The starting design was a 68-residue helical minibinder modelled against a bacterial anthranilate phosphoribosyltransferase, an enzyme of tryptophan biosynthesis. All structures and binding effects here were computed, not measured.

Target: MYKEQSLSRFGAYIQNLMNGKDLTQTESRNLFGEILQNKQPEIHQGAFLAALSAKGETVDEIAGAWQAIRSFDTQTVDMSQAFPLVENSGTGMDSLKTFNISSAAAIVAASGGARIARHASRALTSQCGAVDILESLGVDMNCSAETVVHSVQSVGIGLFNGMSEKIHPNALFRILKHMRFGSTLNISASLAGPCLPTHGLRGVYSDKIIPKVTHVMQSIGYQKGMVVHGFDSKKEKGMDELSILGESIISEFDNKSQAQTYTICPEDLGLKRSSYQDIAAYGNVKDEAIRFLKVISGKGHEACIDITCLNAGAILYLIADCDNIQKGVEKARQLIDSQKAIQTLVHWVKTQTEDGHDGVKMLLNVSESAGLRKFMDDLF

Starting binder: SRFFVDLFEELPKNLSEERKERVRDAFAFAALSYFEDRGDSEAYNELEALYEDGDWDAFKETFLRYAS

Co-folded model of the target and the binder:
Amino acid sequence: MYKEQSLSRFGAYIQNLMNGKDLTQTESRNLFGEILQNKQPEIHQGAFLAALSAKGETVDEIAGAWQAIRSFDTQTVDMSQAFPLVENSGTGMDSLKTFNISSAAAIVAASGGARIARHASRALTSQCGAVDILESLGVDMNCSAETVVHSVQSVGIGLFNGMSEKIHPNALFRILKHMRFGSTLNISASLAGPCLPTHGLRGVYSDKIIPKVTHVMQSIGYQKGMVVHGFDSKKEKGMDELSILGESIISEFDNKSQAQTYTICPEDLGLKRSSYQDIAAYGNVKDEAIRFLKVISGKGHEACIDITCLNAGAILYLIADCDNIQKGVEKARQLIDSQKAIQTLVHWVKTQTEDGHDGVKMLLNVSESAGLRKFMDDLF
Amino acid sequence: SRFFVDLFEELPKNLSEERKERVRDAFAFAALSYFEDRGDSEAYNELEALYEDGDWDAFKETFLRYAS
């Protein structure tokens, strides 16, 4: 059971948080380490998380939690030979639910030469997370971290399943299954993938957390990044993506330098504004997988293709492949129209796979449901 | 057990709705995990239903009843 001195020490930190006292990064790493290793009673774990949430989390506290997750609950890999390495996951929990723009954008950017290692989850509160969609399209979500590494090196894209025991073997899922909203642990966990990306396109659920997330990414070692929030037309709701419904706010940084914050509008990039209904989530995996395949193939709704190109274009700009986002958007459209994006998806399905997984059959089944079987047959 | 509920009530009352929800989720995590680890399915199921309903006054009272 728990030693009395350990309980008293941990309790004193809880009391300090209640009194508004911030943790150092090292204190946060150590205390989250105790929680992740289940070395404190459940009541202390909950009290700590509640007191921290009530106080408000600092950059150092979030970075310390990130360090703890990587040290105690993450299968890590060395991707230094694949640099520059991009990660383009968002925080989730945004008020506008859309199709999986980030996954589509990642495939398009990878077809243009980006190397992308994504860390994402199944949907905890919906049916249509990145893992769910890409699994239905044939990407192996139960493979080892080494297979994902090979996929990034060979194809330019790989996805680590953040809900897999092969990636996070111990504590993270135990805690997150009961916590539904964005906590410090959710922010830290989404950043705590197996590899250390050098570049990040990071969507956030609120423009109010942009400065904090920017500073966290700088603190944990990102070389370049864009932290983004996209608004609807009335600037009342938003998404953790760059928007074609209204303006988007971007915090862009290069190493530790002070970030530059600016806005963009779709018109500045040669894109028209679209309605939310054209990109809104369908709420089931089968229909979303069909839409996703159509978008990647250049046969989807124009609004879905446009927002995919916007977010892929930002990645192409971020890695200095394109001089500005508008040129990135143009290149992303060419990658879709020339079939390089759909060919990248096919290669990914063939590469991120292990014994007993038949991803090609899964992809062809979705292709048939989408009315694209003949088109897809020509690509094999 | 009473310490836990007292802590829940003493955190600042002027929190944003977002922070209030995170505090409530942290308390629910602790309470549900406590009874789950001990195999108390009756307490766990009742608390889980109240959490899903968002009835936080009932959640606190029910936790105290089972944890006493």
């Amino acid at each position: 059971m728990y030693k009395e001195q350990s309980l008293s020490r941990f309790g004193a930190y809880i009391q300090n948080l209640m009194n508004g006292k911030d943790l150092t990064q090292t204190e946060s790493r150590n205390l989250f380490g105790e929680i992740l290793q289940n070395k404190q009673p459940e009541i202390h774990q909950g009290a700590f998380l509640a007191a921290l949430s009530a106080k408000g989390e600092t950059v150092d506290e979030i970075a310390g939690a990130w360090q703890a997750i990587r040290s105690f609950d993450t299968q890590t890999v060395d991707m230094s030979q694949a640099f520059p390495l991009v990660e383009n996951s968002g925080t989730g929990m945004d008020s506008l639910k859309t199709f999986n723009i980030s996954s589509a954008a990642a495939i398009v950017a990878a077809s243009g030469g980006a190397r992308i290692a994504r860390h994402a989850s199944r949907a905890l509160t919906s049916q249509c997370g990145a893992v769910d969609i890409l699994e239905s399209l044939g990407v192996d979500m139960n493979c080892s971290a080494e297979t994902v590494v090979h996929s990034v090196q060979s194809v330019g894209i790989g996805l680590f399943n953040g809900m897999s025991e092969k990636i996070h073997p111990n504590a993270l899922f135990r805690i997150l299954k009961h916590m539904r909203f964005g906590s410090t642990l959710n922010i830290s966990a989404s950043l705590a993938g197996p590899c250390l990306p050098t570049h990040g396109l990071r969507g956030v659920y609120s423009d109010k957390i942009i400065p904090k997330v920017t500073h966290v990414m700088q603190s944990i070692g990102y070389q370049k990044g864009m932290v983004v929030h996209g608004f609807d037309s009335k600037k009342e709701k938003g998404m953790d993506e760059l928007s074609i419904l209204g303006e988007s706010i971007i915090s862009e940084f290069d190493n530790k330098s002070q970030a530059q914050t600016y806005t963009i509008c779709p018109e500045d990039l040669g894109l028209k504004r679209s309605s939310y209904q054209d990109i809104a989530a369908y709420g089931n995996v089968k229909d979303e997988a069909i839409r996703f395949l159509k978008v990647i193939s250049g046969k989807g709704h124009e609004a879905c293709i446009d927002i995919t190109c916007l977010n892929a274009g930002a990645i192409l700009y971020l890695i200095a492949d394109c001089d500005n986002i508008q040129k990135g958007v143009e290149k992303a459209r060419q990658l879709i129209d020339s079939q390089k994006a759909i060919q990248t998806l096919v290669h990914w399905v063939k590469t991120q796979t292990e014994d007993g997984h038949d991803g090609v059959k899964m992809l062809l089944n979705v292709s048939e449901s989408a009315g694209l079987r003949k088109f897809m047959d020509d690509l094999f | 057990s009473r310490f836990f509920v007292d802590l829940f009530e003493e955190l600042p009352k002027n929190l944003s709705e977002e922070r209030k929800e995170r505090v409530r989720d942290a308390f629910a995590f602790a309470a549900l995990s406590y009874f789950e680890d001990r195999g108390d399915s009756e307490a766990y199921n009742e608390l889980e239903a109240l959490y899903e309903d968002g009835d936080w006054d009932a959640f606190k009272e029910t936790f105290l009843r089972y944890a006493s």

The binder's second helix supplied most of the interface. Its Val23, Ala26 and Ala30 lay along the target helix running from Glu42 to Ala54, while its Asp25 hydrogen-bonded to the backbone of the target's Arg180 and Phe181. The first helix and following loop added hydrophobic contacts, and the third helix reached the target's His178 and Arg180.

## Variant 1: A30Q

What the A30Q variant did to predicted binding, relative to the starting design, was reduce it sharply. The binder's Ala30, on helix 2, had rested against the target's Ile43, and with glutamine there no reliable binding mode emerged. The helices probably approached too closely to admit a long polar side chain.

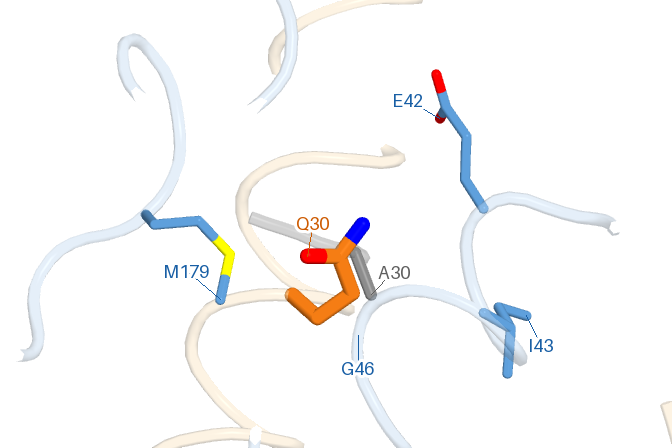
A30Q beside the target's Glu42, Ile43, Gly46 and Met179, with the old side chain gray, the new one orange and target residues blue. Only one of the repeated predictions is pictured each time, with dashes for its possible hydrogen bonds; the text goes by what most predictions agree on, which may be fewer bonds.

## Variant 2: V23K

Swapping in V23K left the binder a far weaker one in the predictions. Val23, also on helix 2, had covered the target's Ala50 and Ala54, whereas the lysine variant could not be placed with confidence. Alanines offer a charged group no partner, so the cost of burying lysine was a likely cause.

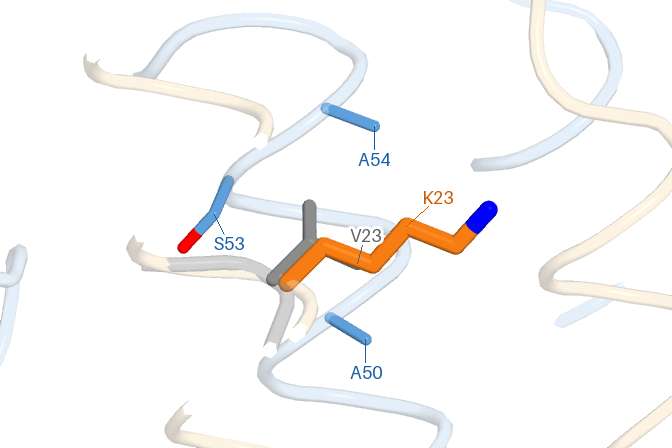
V23K laid onto the earlier design's pose, near the target's Ala50, Ser53 and Ala54.

## Variant 3: L32E and E36N

The binder was modified through L32E and E36N, and its predicted affinity fell steeply. Late in helix 2, Leu32 had leaned on the target's His178 and Glu36 had formed a salt bridge with its Lys177. The variant's placement was uncertain. Losing either the nonpolar cover or the charge pair could have been responsible.

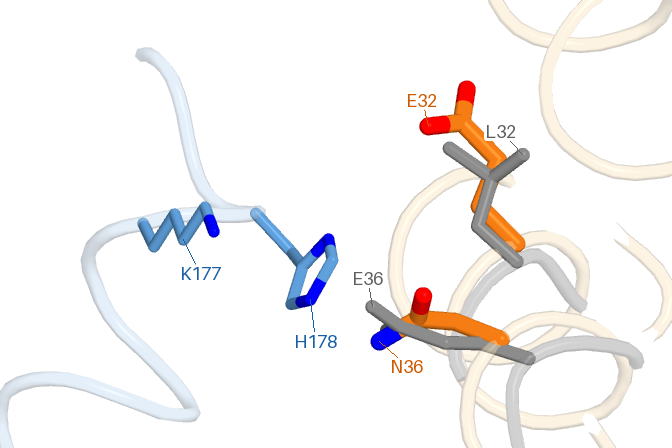
L32E and E36N with the target's Lys177 and His178.

## Variant 4: E10R and Y51Q

What E10R and Y51Q did to predicted binding was improve it. On helix 1, Glu10 had made no lasting contact, but Arg10 reached the target's Met18, plausibly using its long aliphatic stem. On helix 3, Gln51 did what the tyrosine had done, hydrogen-bonding to the backbone of the target's His178 and lying against Arg180. The binder's Phe29 also gained contact with the target's Gly46. Neither swap was tested alone, and both went forward in the new running best.

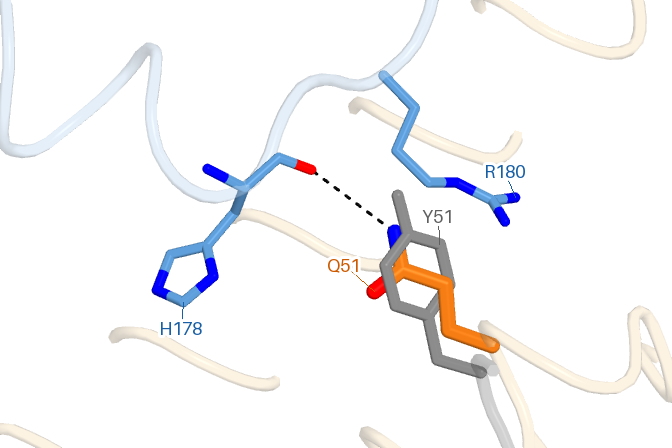
Y51Q with the target's His178 and Arg180.

## Variant 5: F3L and F29I

With F3L and F29I swapped in, the binder ended up much weaker in the model and had no dependable pose. Phe3, on helix 1, had only grazed the target's Gln15. Phe29, on helix 2, had nestled among the target's Gln45, Gly46, Leu49, Ile175, His178 and Met179. That made F29I the likelier culprit, since a short, branched isoleucine cannot span the same space as a flat ring.

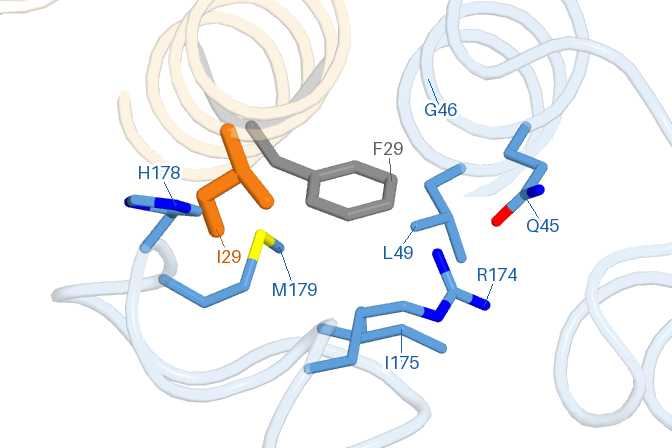
F29I laid onto the earlier design's pose, among the target's Gln45, Gly46, Leu49, Arg174, Ile175, His178 and Met179.

## Variant 6: R22Q

R22Q was the next modification, and predicted affinity held steady. Arg22, on helix 2, had formed a salt bridge with the target's Glu57 and a hydrogen bond to the backbone of Gly182. Glutamine gave up the bridge but kept the hydrogen bond and added contact with the target's Ser183. Elsewhere, the binder's Phe29 lost touch with the target's Met179, and its Glu36 lost a hydrogen bond to His178. The charge at position 22 seemed dispensable, but the running best stayed as it was.

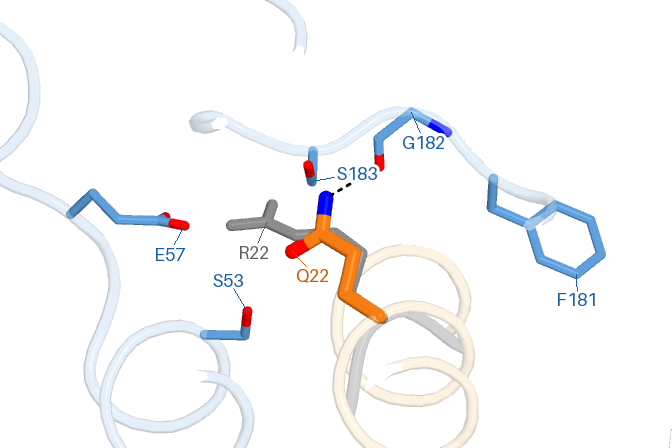
R22Q with the target's Ser53, Glu57, Phe181, Gly182 and Ser183.

## Variant 7: F4K and F27V

The effect of F4K and F27V on computed binding was a large reduction. Phe4 on helix 1 had covered the target's Ile43, and Phe27 on helix 2 had touched its Ala50. With one ring replaced by a charge and the other by a small branched group, no convincing complex formed. The pair may have undermined the hydrophobic interface, the binder's own core, or both.

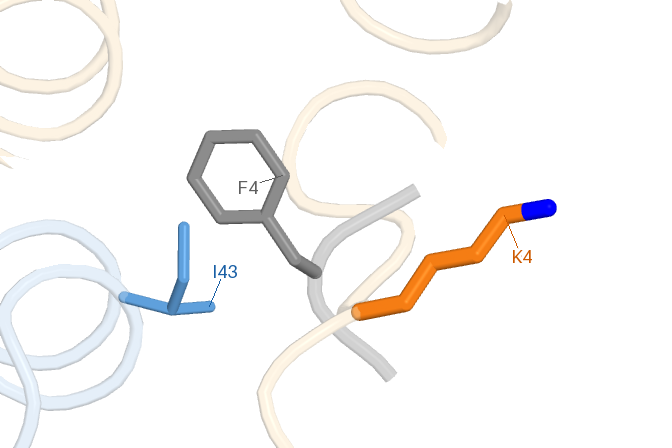
F4K laid onto the earlier design's pose, beside the target's Ile43.

## Variant 8: A30G

Swapping in A30G gave a stronger predicted binder. Alanine had pressed against the target's Ile43, while glycine merely brushed Glu42, Ile43 and Gly46. The gains appeared elsewhere, as the binder's Arg19 met the target's Ser53 and Ala54, and its Asp37 settled against Glu42. Glycine usually destabilizes a helix, but here dropping the methyl probably let the helices seat more closely, consistent with the poor showing of glutamine. Gly30 joined the running best.

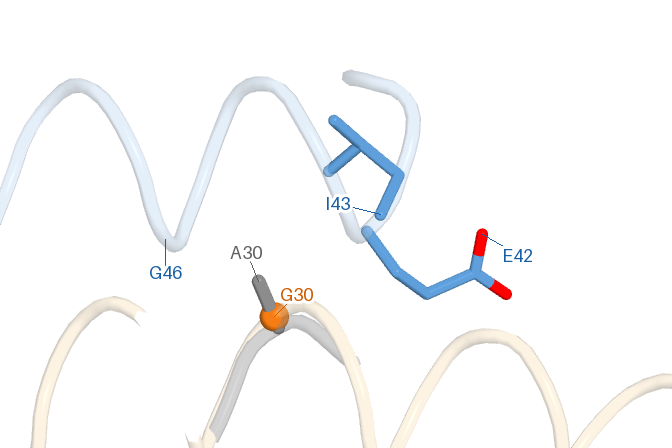
A30G with the target's Glu42, Ile43 and Gly46.

## Variant 9: L11E

When the binder was changed through L11E, its modelled affinity fell. Leu11, in the loop after helix 1, had touched the target's Met18 and Ala54, but glutamate held no lasting contact, presumably preferring water to this nonpolar patch. The binder's Asp25 also lost its hydrogen bonds to the backbone of the target's Arg180 and Phe181. New contacts from the binder's Phe3 and Pro12 did not compensate.

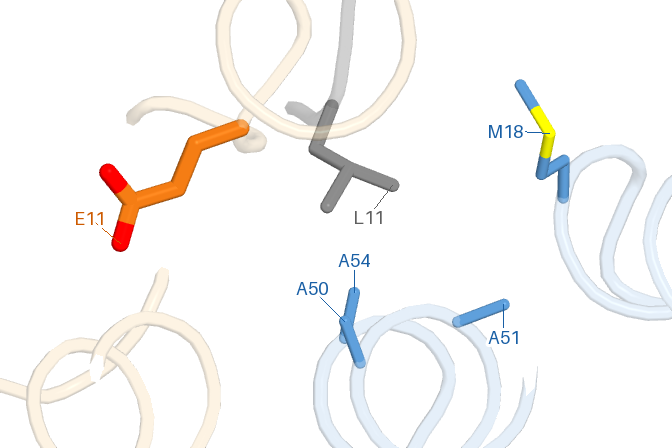
L11E with the target's Met18, Ala50, Ala51 and Ala54.

## Variant 10: F4Y

What F4Y did to predicted binding was strengthen it. Tyrosine kept the phenylalanine's contacts with the target's Ile43 and Ala47 and extended to Gly46. The binder's Leu11 picked up the target's Ala50 and Ala51, although its Glu21, Phe27 and Phe63 each lost contact. No hydrogen bond appeared for the hydroxyl, so the benefit may have come from a better fit of the longer aromatic group. Tyr4 was carried forward.

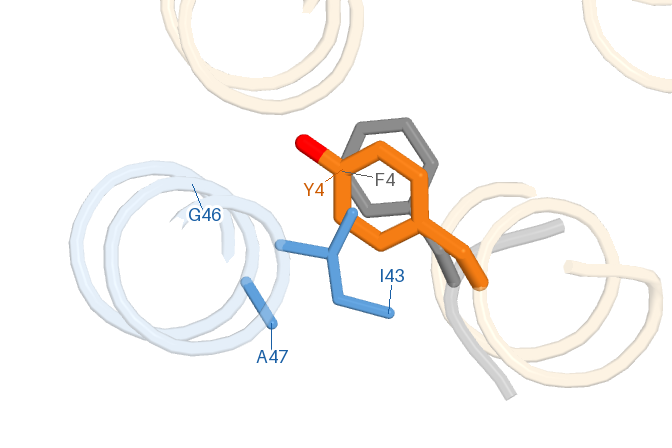
F4Y with the target's Ile43, Gly46 and Ala47.

## Variant 11: R22K and S33K

With R22K and S33K swapped in, the binder was predicted to be far weaker, and its position became unreliable. Arg22 had paired with the target's Glu57, and Ser33, further along helix 2, had sat against Glu42. Lysines near glutamates look attractive on charge alone, but they also need room. Since position 22 had tolerated glutamine, crowding at 33 was a reasonable but untested explanation.

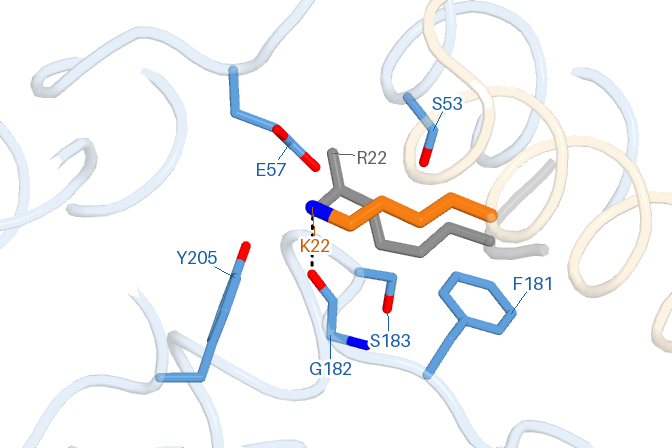
R22K with the target's Ser53, Glu57, Phe181, Gly182, Ser183 and Tyr205.

## Variant 12: R22Q and D37S

The binder next took R22Q and D37S, and its computed affinity rose. Gln22 traded the salt bridge to the target's Glu57 for contact with Phe181 and a hydrogen bond to the backbone of Gly182. The binder's Glu21 also returned to Phe181. Near the end of helix 2, Asp37 had held a negative charge close to the target's Glu42, and serine replaced that likely repulsion with a hydrogen bond. R22Q alone had been neutral, which pointed toward D37S, though that test used an earlier design. Both swaps entered the running best.

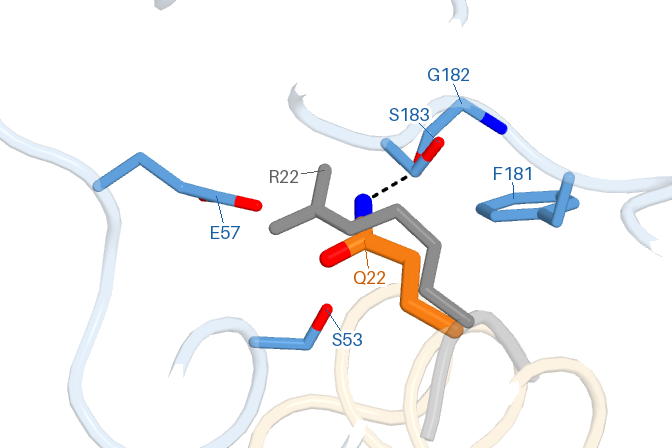
R22Q with the target's Ser53, Glu57, Phe181, Gly182 and Ser183.

## Variant 13: S1D and D25L

What S1D and D25L did to modelled binding was cut it substantially. The N-terminal Ser1 had made no lasting contact, and aspartate there only skimmed the target's Ile43. Asp25 had hydrogen-bonded to the backbone of the target's Arg180 and Phe181 and formed a salt bridge with Arg180. Leucine can do neither, and it made only glancing contact with that region. The binder's Gln51 also lost its hydrogen bond to the target's His178. Removing the aspartate anchor was probably the main damage.

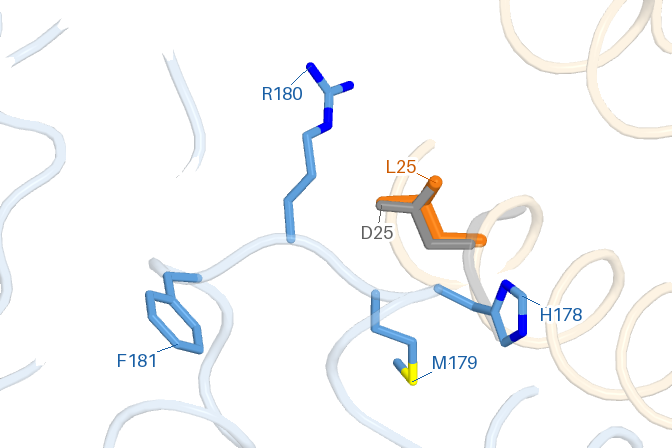
D25L with the target's His178, Met179, Arg180 and Phe181.

## Variant 14: Q22R and V23E

Swapping in Q22R and V23E produced a much weaker predicted binder with no trustworthy placement. Gln22 had engaged the target's Phe181 and Gly182, and Val23 had lain over its Ser53 and Ala54. Arginine had been accommodated at 22 before, so suspicion fell on the glutamate. Together with V23K, this suggested that position 23 disfavored either charge.

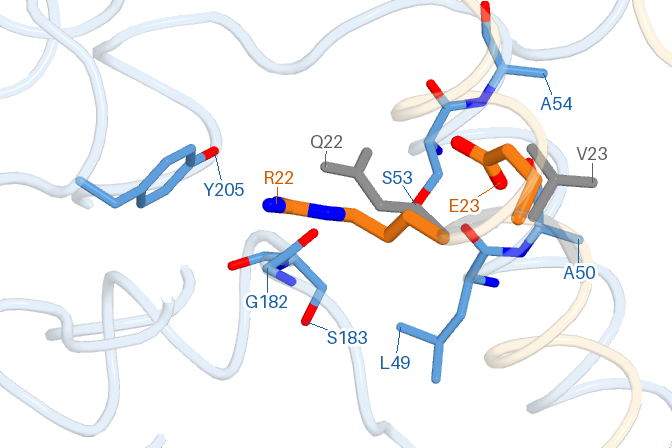
Q22R and V23E laid onto the earlier design's pose, near the target's Leu49, Ala50, Ser53, Ala54, Gly182, Ser183 and Tyr205.

## Variant 15: Y4M and L7M

Helix 1 was modified through Y4M and L7M, and predicted affinity dropped steeply. Met4 kept the target's Ile43 but lost the tyrosine's contacts with Gly46 and Ala47. Met7 retained the leucine's contacts with the target's Met18 and Ala47 and added Ile14. Further away, the binder's Asp25 lost its salt bridge, and its Leu11 and Gln22 lost contacts too. Flexible methionines may have positioned the binder less well, so hydrophobicity alone seemed insufficient.

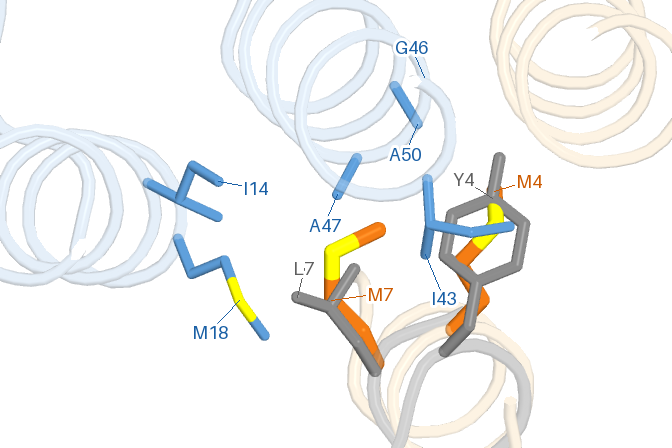
Y4M and L7M with the target's Ile14, Met18, Ile43, Gly46, Ala47 and Ala50.

## Variant 16: Y4H and E18W

The predicted effect of Y4H and E18W was a large loss of binding. His4 stayed against the target's Ile43 and hydrogen-bonded to its backbone, but no longer covered Gly46 or Ala47. Early in helix 2, Trp18 touched the target's Met93, Phe181 and Gly182 but gave up the glutamate's hydrogen bond to Tyr205. The binder's Arg38 also lost its salt bridge with the target's Glu42. The new contacts apparently did not repay these losses, and the blame could not be divided between the swaps.

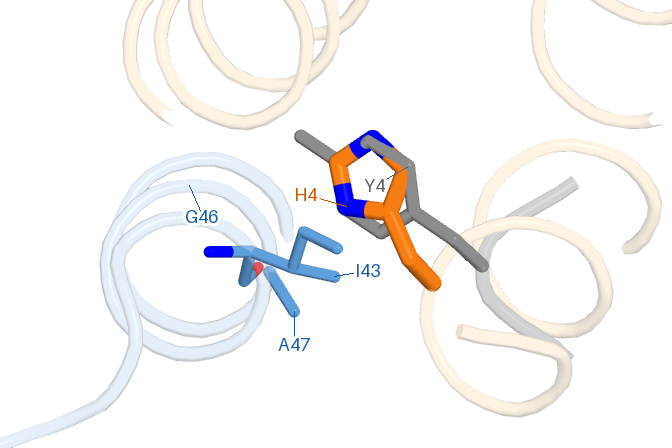
Y4H with the target's Ile43, Gly46 and Ala47.

## What the target wanted

The best design overall was variant 12, carrying F4Y, E10R, R22Q, A30G, D37S and Y51Q. It was predicted to bind far better than the start, with a confidently modelled interface.

Final binder: SRFYVDLFERLPKNLSEERKEQVRDAFAFGALSYFESRGDSEAYNELEALQEDGDWDAFKETFLRYAS

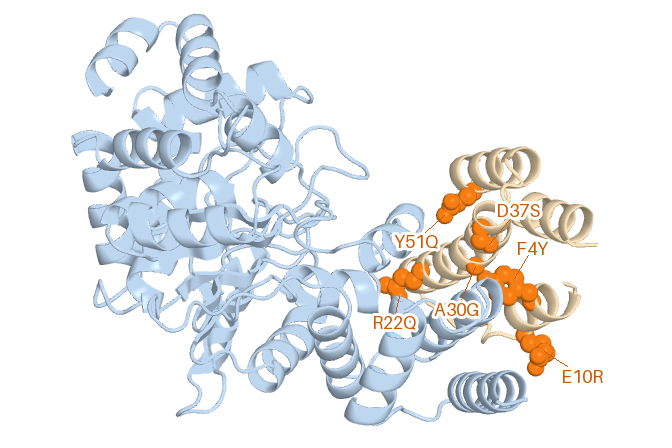
The final complex, with the target pale blue, the binder pale orange and side chains that differ from the start as orange spheres.

Along the target helix from Ile43 to Ala54, the predictions favored a close, largely nonpolar fit. That meant an aromatic ring at binder position 4, with tyrosine the best tried, leucines at 7 and 11, valine at 23, phenylalanine at 29 and glycine at 30.

Around that patch, they favored well-matched polar groups. The binder's Asp25, Gln22 and Gln51 hydrogen-bonded to the target backbone between His178 and Gly182, and its Glu18 reached the target's Tyr205. Its Ser37 and Arg38 complemented the target's Glu42, and its Glu36 paired with Lys177. At the edges, the binder's Arg10 and Leu32 lay against the target's Met18 and His178, respectively.

The predictions argued most directly against a long side chain at binder position 30 and a charge at 11 or 23. Less certainly, because the evidence came from paired swaps, they also disfavored losing the large rings at 4 or 29, making 25 hydrophobic, putting lysine at 33, and leaving an acid at 37 beside the target's Glu42.